# A minibinder against a helix-turn-helix regulator

## The starting interface

The starting design is a 65-residue minibinder that lays two helices against its target, a helix-turn-helix transcriptional regulator from Acidimicrobiales.

Starting binder: SSFRRLFKRALRLTRDAIERGLVEDPEVRRMAKRALIAFRDGEEVFGPGDEEAVEEAEELLEEVS

Target: MRNCLYIAMEGSPHHLDDQFKALASPVRRRLLRLVRDEERSVNQLAQSLGASQPATSQHLAVLRDAGLVSVRSHGRSRLYRADHVQLEAARRFFDDYWSSALDRLAEAAQSAAARRRTAS

Backbone model:
């Protein structure tokens, strides 16, 4: 019987490292924010960013390739939106990372406090 | 929900460490900086848009940098 975790990992449409790289850009984070609760066209997004449509399209392509946005046709326009399923999956992975970072901070602070008490 | 709670915890842990003088320890300073950067940047994507939390994180980053 195959390991369920192994099968789930093989079935994933997008790699989390690609999502990390996509989210490293402040511009791409802002784009995701703009389409989190609303669909928007390239024109609307470029206008909000104060950027060209080609530059905006390049950022959207990176987000789409990472699975963080999807696009649909509406009339002559293409509307982009955040992929909430993929964003939620990414958030759950990051929760473990963030929780671990906070535990390490708390442990470092406790060790420092103990050292100060004995060194006084 | 989970993100917001963790972010608030990061802010509280860092404030407490600063008030107790623990950020003089290089490891505490490094861990606080890493945590604050991660949550500040993540708020834009995963958070509810808590501008006050982001402003506090930026202020604390200056103190531990």

The binder's first helix brings Phe3, Leu6 and Leu13 against the target's C-terminal helical stretch, around Trp98 and Leu102. The second helix runs back along that stretch and ends with Val45 and Phe46 beside target Leu23, while nearby Asp41 and Glu44 form salt bridges with target Arg29.

The structures and every effect on binding described here are computational predictions, not measurements. Each variant is made by mutating the best binder so far, the running best, and is compared with it.

## The second helix and the following loop

The first variant changes Met31 to Ser and Ala38 to Tyr, both in the second helix. Met31 rests on target Arg104 and Leu105, while Ala38 only grazes Trp98. In the prediction, this variant looks like a better binder than the starting design, and it becomes the running best. Ser31 keeps only Leu105, but Tyr38 reaches target Phe20, Phe94 and Trp98. The added aromatic packing may help, although the two mutations cannot be separated here.

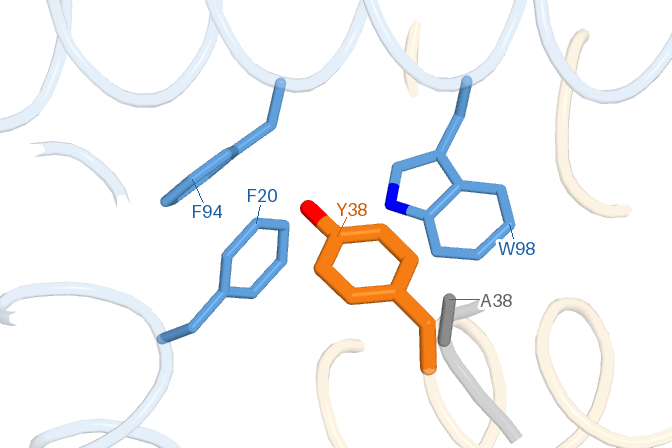
Ala38 to Tyr, with the old side chain in gray, the new one in orange, and target Phe20, Phe94 and Trp98 in blue. Dashes in these pictures mark polar contacts in a single prediction; the description keeps to bonds found in a majority of the models.

Gly42, in the same helix, has no lasting contact with the target and is changed to Ala. The variant is predicted to perform better than the running best and is carried forward. Ala42 makes no steady contact either, though binder Phe39 now meets target Leu102. Alanine favors a helix more than glycine does, so the benefit probably comes from steadying the binder.

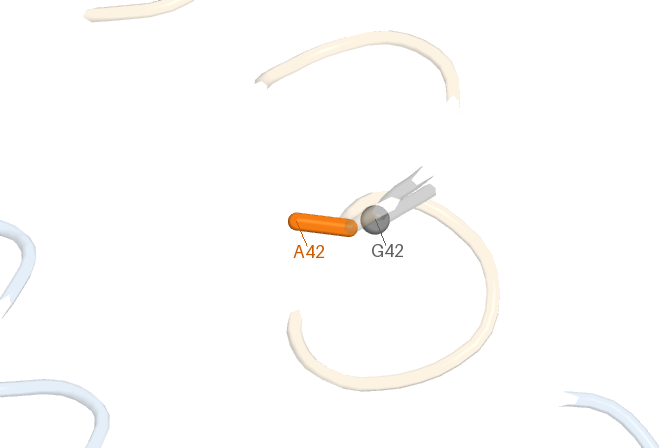
Gly42 to Ala, with no target residue near enough to be drawn.

Val28, early in the second helix, sits on target Ala108. Were the binder to take on Val28 to Ile, the expected result would be no change in binding, so Val stays. Ile28 also reaches target Ala109, but binder residues 31 and 32 lose Leu105, and Asp25 loses its packing on Ala112. The gain and losses may cancel.

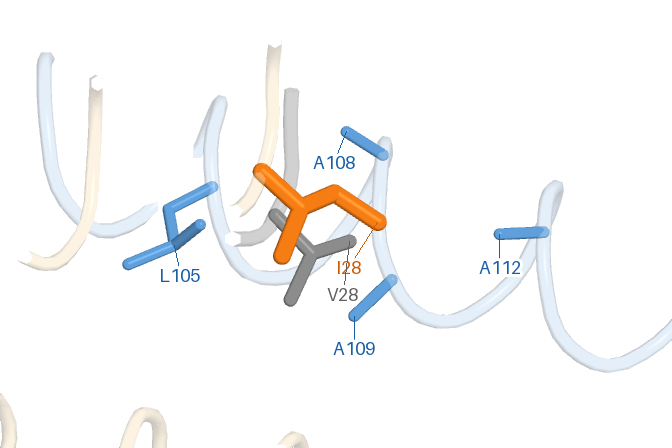
Val28 to Ile beside target Leu105, Ala108, Ala109 and Ala112.

Ser31, which touches target Leu105, is next returned to Met. As modelled, the variant looks like neither a better nor a worse binder than the running best, and it is set aside. Met31 regains target Arg104, while binder Phe46 loses Leu23. The position seems to accept a short polar side chain as readily as a long nonpolar one.

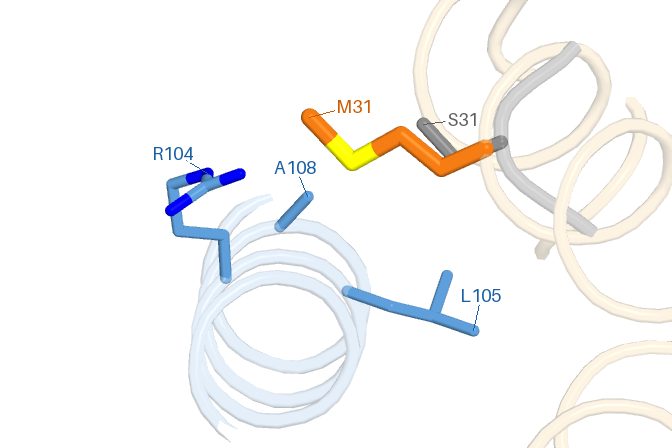
Ser31 to Met beside target Arg104, Leu105 and Ala108.

Ser31 to Met is then combined with Pro48 to Asp and Gly49 to Asp, at two loop positions with no steady target contact. The variant is predicted to outperform the running best, and all three mutations are kept. Met31 again covers target Arg104 and Leu105, Asp48 remains free, and Asp49 forms a salt bridge with target Arg33. Since Met31 alone made no difference, the loop mutations are the likely cause. Their negative charge suits a target surface bearing Arg29, Arg30, Arg33 and Arg36.

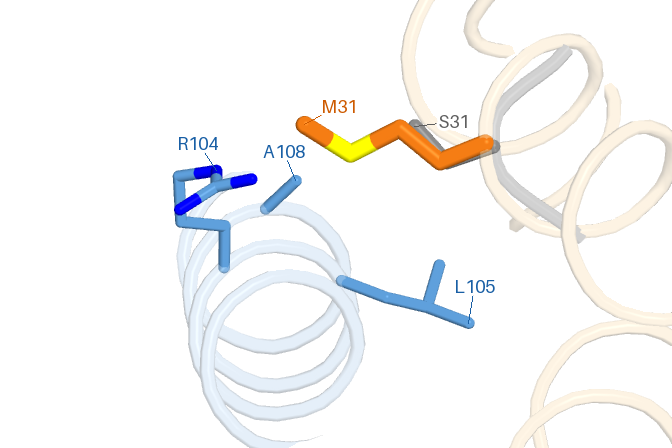
Ser31 to Met, shown with target Arg104, Leu105 and Ala108.

## Contacts from both helices

Arg9 to Met, Val28 to Gln and Tyr38 to Val come together. Arg9, in the first helix, lies on target Leu102 and pairs with Asp103; Val28 touches Ala108, and Tyr38 touches Phe94 and Trp98. Adopting these mutations would bring a large predicted loss of binding, and they are dropped. The binder no longer has a reliable modelled position, so its contacts cannot be read. Removing a salt bridge, placing an amide on a nonpolar patch and putting a β-branched residue in the helix could each contribute.

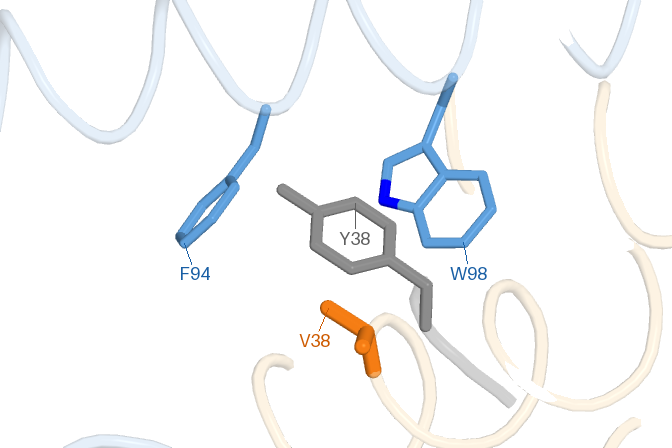
Tyr38 to Val beside target Phe94 and Trp98.

Another variant carries Leu6 to Gln, Met31 to Leu and Glu44 to Tyr. Leu6 lies against target Asp95, Ser99 and Leu102, Met31 against Arg104 and Leu105, and Glu44 against Arg29 and Arg33. The variant looks like a worse binder in the prediction and is not kept. Gln6 hydrogen-bonds to the backbone of target Asp95 but loses Ser99, Leu31 keeps the methionine's partners, and Tyr44 retains only Arg33. Plausible costs are a polar group beside target Leu102 and the removal of an acid from among the arginines.

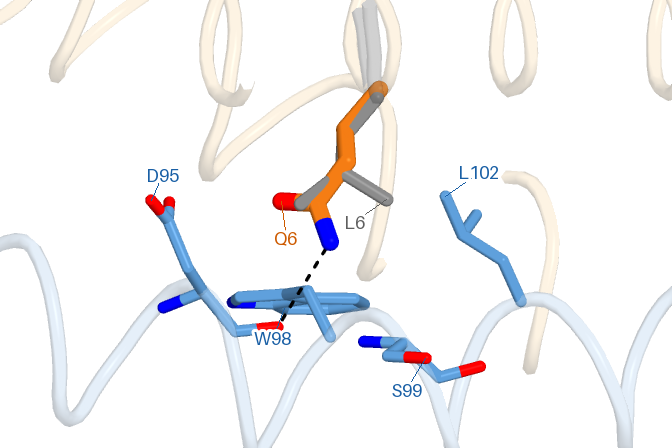
Leu6 to Gln among target Asp95, Trp98, Ser99 and Leu102.

Val28 to Ile returns, now with Tyr38 to Ala. The valine contacts target Ala108, and the tyrosine Phe94 and Trp98. Against the target, this variant is computed to perform better, and it becomes the running best. Both new residues keep those partners, while binder Phe3 and Phe39 gain target Phe94, and Phe3 makes a backbone hydrogen bond to Asp95. Because Ile28 was neutral earlier, the smaller residue at 38 may be letting its neighbors settle closer, though it is not tested alone. Whatever Tyr38 offered at first, this design does not need it.

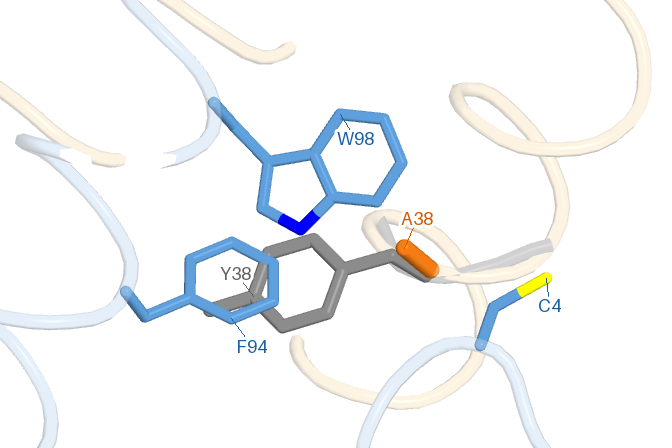
Tyr38 to Ala beside target Cys4, Phe94 and Trp98.

## The first helix

Leu13, which fits against target Leu102, Leu105 and Ala106, is changed to Phe. Were the binder to take this on, no change in binding would be expected, and Leu remains. Phe13 keeps Leu105 but trades the other partners for Ala109, and binder Leu6 loses Leu102. The larger ring appears to redistribute the packing without improving it.

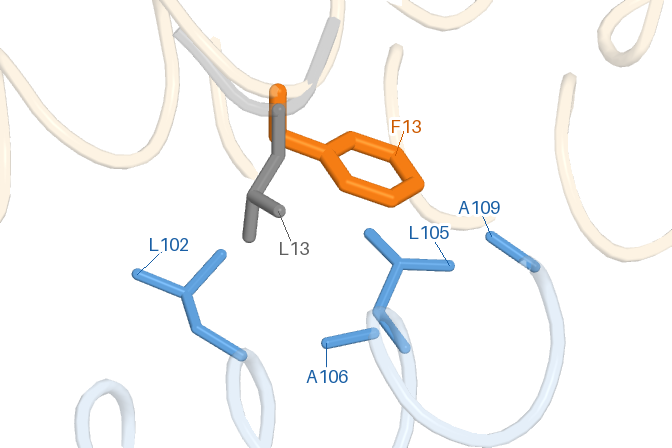
Leu13 to Phe among target Leu102, Leu105, Ala106 and Ala109.

Arg20 is changed to Glu. At the end of the helix, this arginine makes a backbone hydrogen bond to target Arg116 and lies near the like charge of Arg117. The modelled variant looks neither better nor worse than the running best, so Arg stays. Glu20 preserves the hydrogen bond and removes the charge conflict, which suggests that the repulsion costs little.

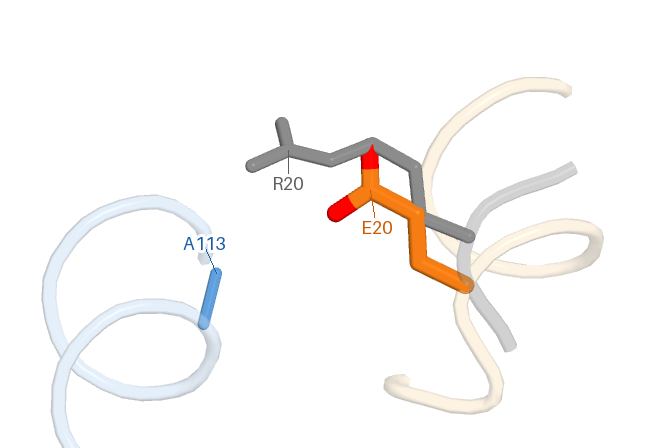
Arg20 to Glu near target Ala113.

Leu6 to Ile alters the shape of the side chain lying on target Asp95, Ser99 and Leu102. The variant is predicted to perform on par with the running best and is not adopted. Ile6 keeps Asp95 and Ser99, but both it and binder Phe39 lose Leu102. Some repacking seems tolerable here when the residue stays nonpolar.

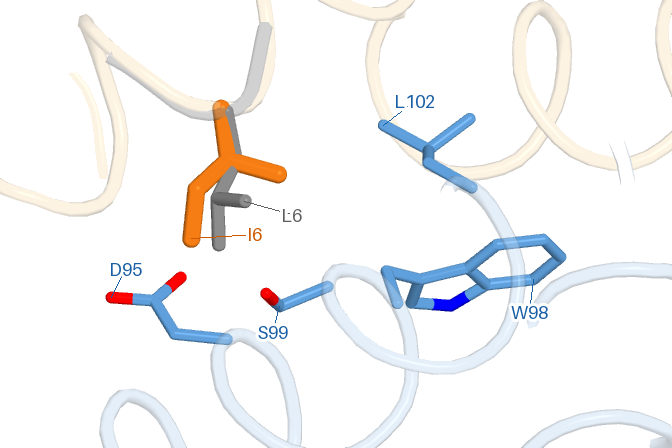
Leu6 to Ile among target Asp95, Trp98, Ser99 and Leu102.

## The Ala108 patch and other sites

Ile28 to Val, Ala35 to Val and Phe46 to Tyr are made together in the second helix. Ile28 touches target Ala108, Ala35 touches Trp98, and Phe46 sits among Phe20, Leu87, Ala90, Arg91 and Phe94. The predicted result is a loss of binding, and the running best stands. Val28 keeps Ala108 and Val35 adds Leu102, but Tyr46 loses Phe20 and Ala90. Val and Ile were interchangeable at 28 before, so suspicion falls on a hydroxyl in a largely nonpolar pocket or on extra bulk at 35.

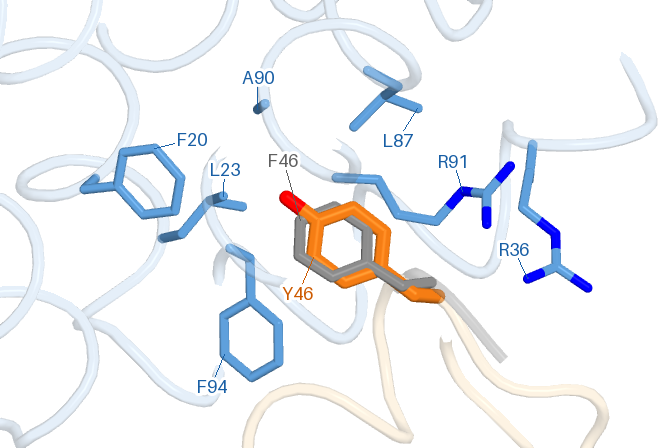
Phe46 to Tyr among target Phe20, Leu23, Arg36, Leu87, Ala90, Arg91 and Phe94.

Ser2 to Asp is paired with Ile28 to Trp. Ser2, at the start of the first helix, hydrogen-bonds to target Arg91 and Asp95, while Ile28 rests on Ala108. In the model this looks like a far worse binder, and it is discarded. Asp2 loses those hydrogen bonds and faces the like charge of Asp95, from which binder Phe3 and Leu6 also part. Trp28 spans target Ala108 and Ala109. Repulsion is a likely explanation, although the bulky indole may share the blame.

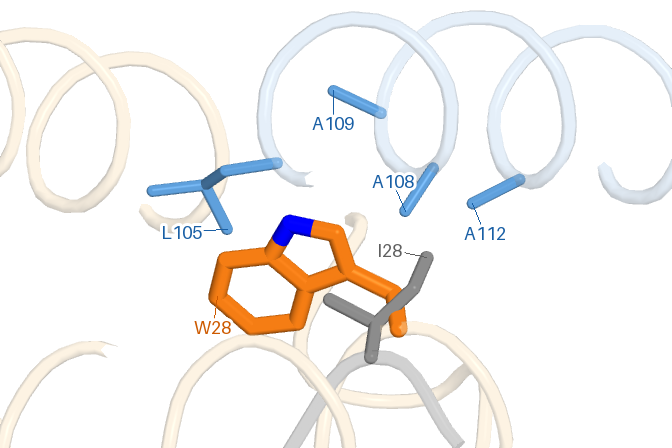
Ile28 to Trp beside target Leu105, Ala108, Ala109 and Ala112.

Ile28 to Ser comes with Gly47 to Gln. The isoleucine covers target Ala108, and the glycine, in the loop after the second helix, makes a backbone hydrogen bond to Arg36. The variant is expected to perform worse against the target and is not kept. Ser28 only brushes Leu105 and Ala108, and Gln47 scarcely reaches Arg36. Serine is probably too small and polar for its patch, and the loop may need glycine's backbone freedom; either could explain the result.

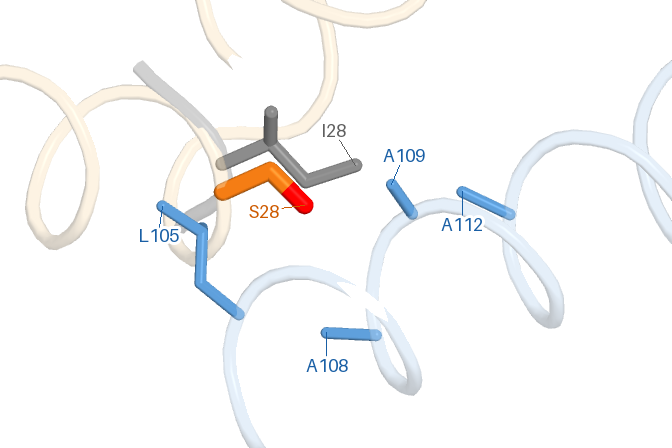
Ile28 to Ser beside target Leu105, Ala108, Ala109 and Ala112.

## Around target Cys4, Trp98 and Leu102

Arg34 to His and Ile37 to Phe replace second-helix residues that both touch target Cys4. With these mutations, predicted binding would be unchanged, so neither is retained. His34 has only glancing contact with Cys4 and Trp98, whereas Phe37 lies on Met1 and Cys4. This edge of the interface may be permissive, or the two effects may offset each other.

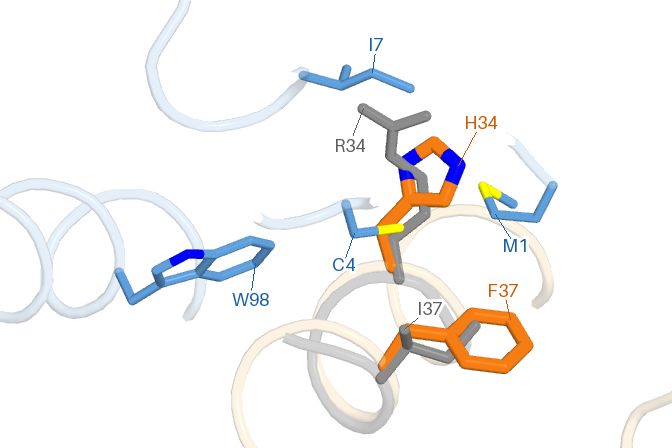
Arg34 to His and Ile37 to Phe near target Met1, Cys4, Ile7 and Trp98.

Leu6 to Pro and Arg9 to Gln both fall in the first helix. Leu6 contacts target Asp95, Ser99 and Leu102, and Arg9 lies over Leu102 while forming a salt bridge with Asp103. The variant looks like a worse binder by prediction and is dropped. Pro6 makes only faint contact, and Gln9 keeps Leu102 without the salt bridge. Proline also disrupts helical hydrogen bonding, so lost shape, packing and charge pairing may all matter.

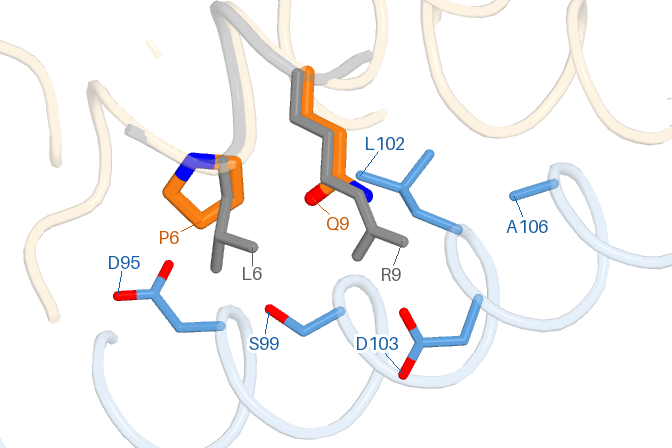
Leu6 to Pro and Arg9 to Gln beside target Asp95, Ser99, Leu102, Asp103 and Ala106.

Phe39, in the second helix against target Phe94, Trp98 and Leu102, is changed to Leu. The variant is computed to perform on par with the running best, and Phe stays. Leu39 keeps only Phe94, but binder Leu6 now reaches Trp98, perhaps compensating for the missing ring.

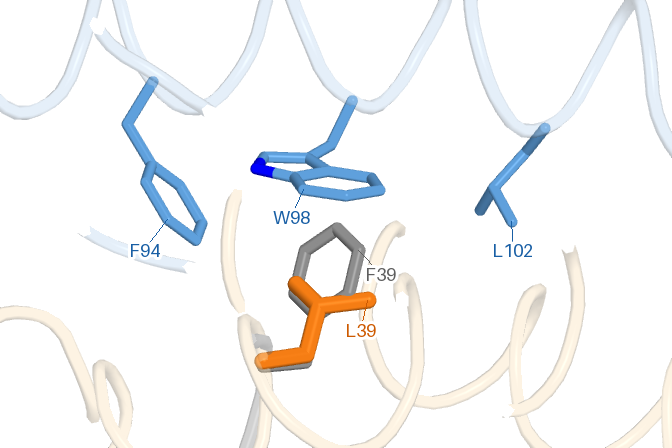
Phe39 to Leu beside target Phe94, Trp98 and Leu102.

## What the target asks of a binder

The best design overall differs from the start by Val28 to Ile, Gly42 to Ala, Pro48 to Asp and Gly49 to Asp; positions 31 and 38 are back to their original residues. It is predicted to bind far better than the starting design, with a confidently modelled interface.

Final binder: SSFRRLFKRALRLTRDAIERGLVEDPEIRRMAKRALIAFRDAEEVFGDDDEEAVEEAEELLEEVS

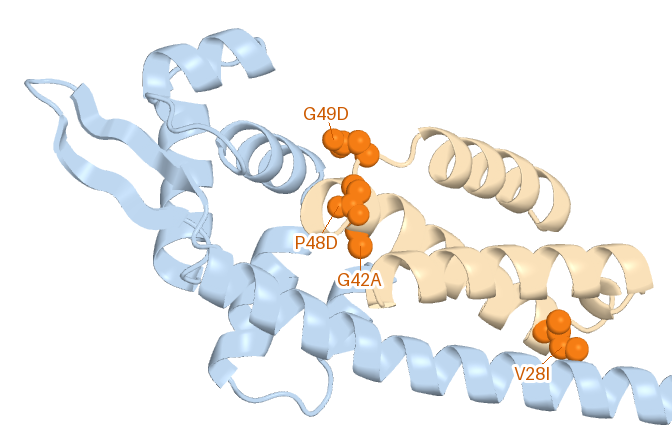
The final complex, with the target in pale blue, the binder in pale orange, and side chains that differ from the start as orange spheres.

The predictions favor a nonpolar face along the target's helical stretch from Phe94 to Ala113. Binder positions 3, 6, 13, 22 and 39 supply it, with some latitude in shape at 6, 13 and 39. Val or Ile suits position 28, and Phe46 fills the pocket by target Phe20 and Leu87. Alanine serves at 35 and 38, against target Trp98, and is preferred to glycine at 42.

Around this core, the favored designs match the target's polar groups: binder Ser2 by target Asp95, Arg9 opposite Asp103, and acids at 41, 44 and 49 facing the arginine cluster, with Gly47 bonding to Arg36.

The changes to avoid are less certain, because each appears only in combination. They include an acid at 2, Pro or Gln at 6, loss of Arg9, Glu44 or Gly47, a polar or very large residue at 28, Val at 35 or 38, and Tyr at 46.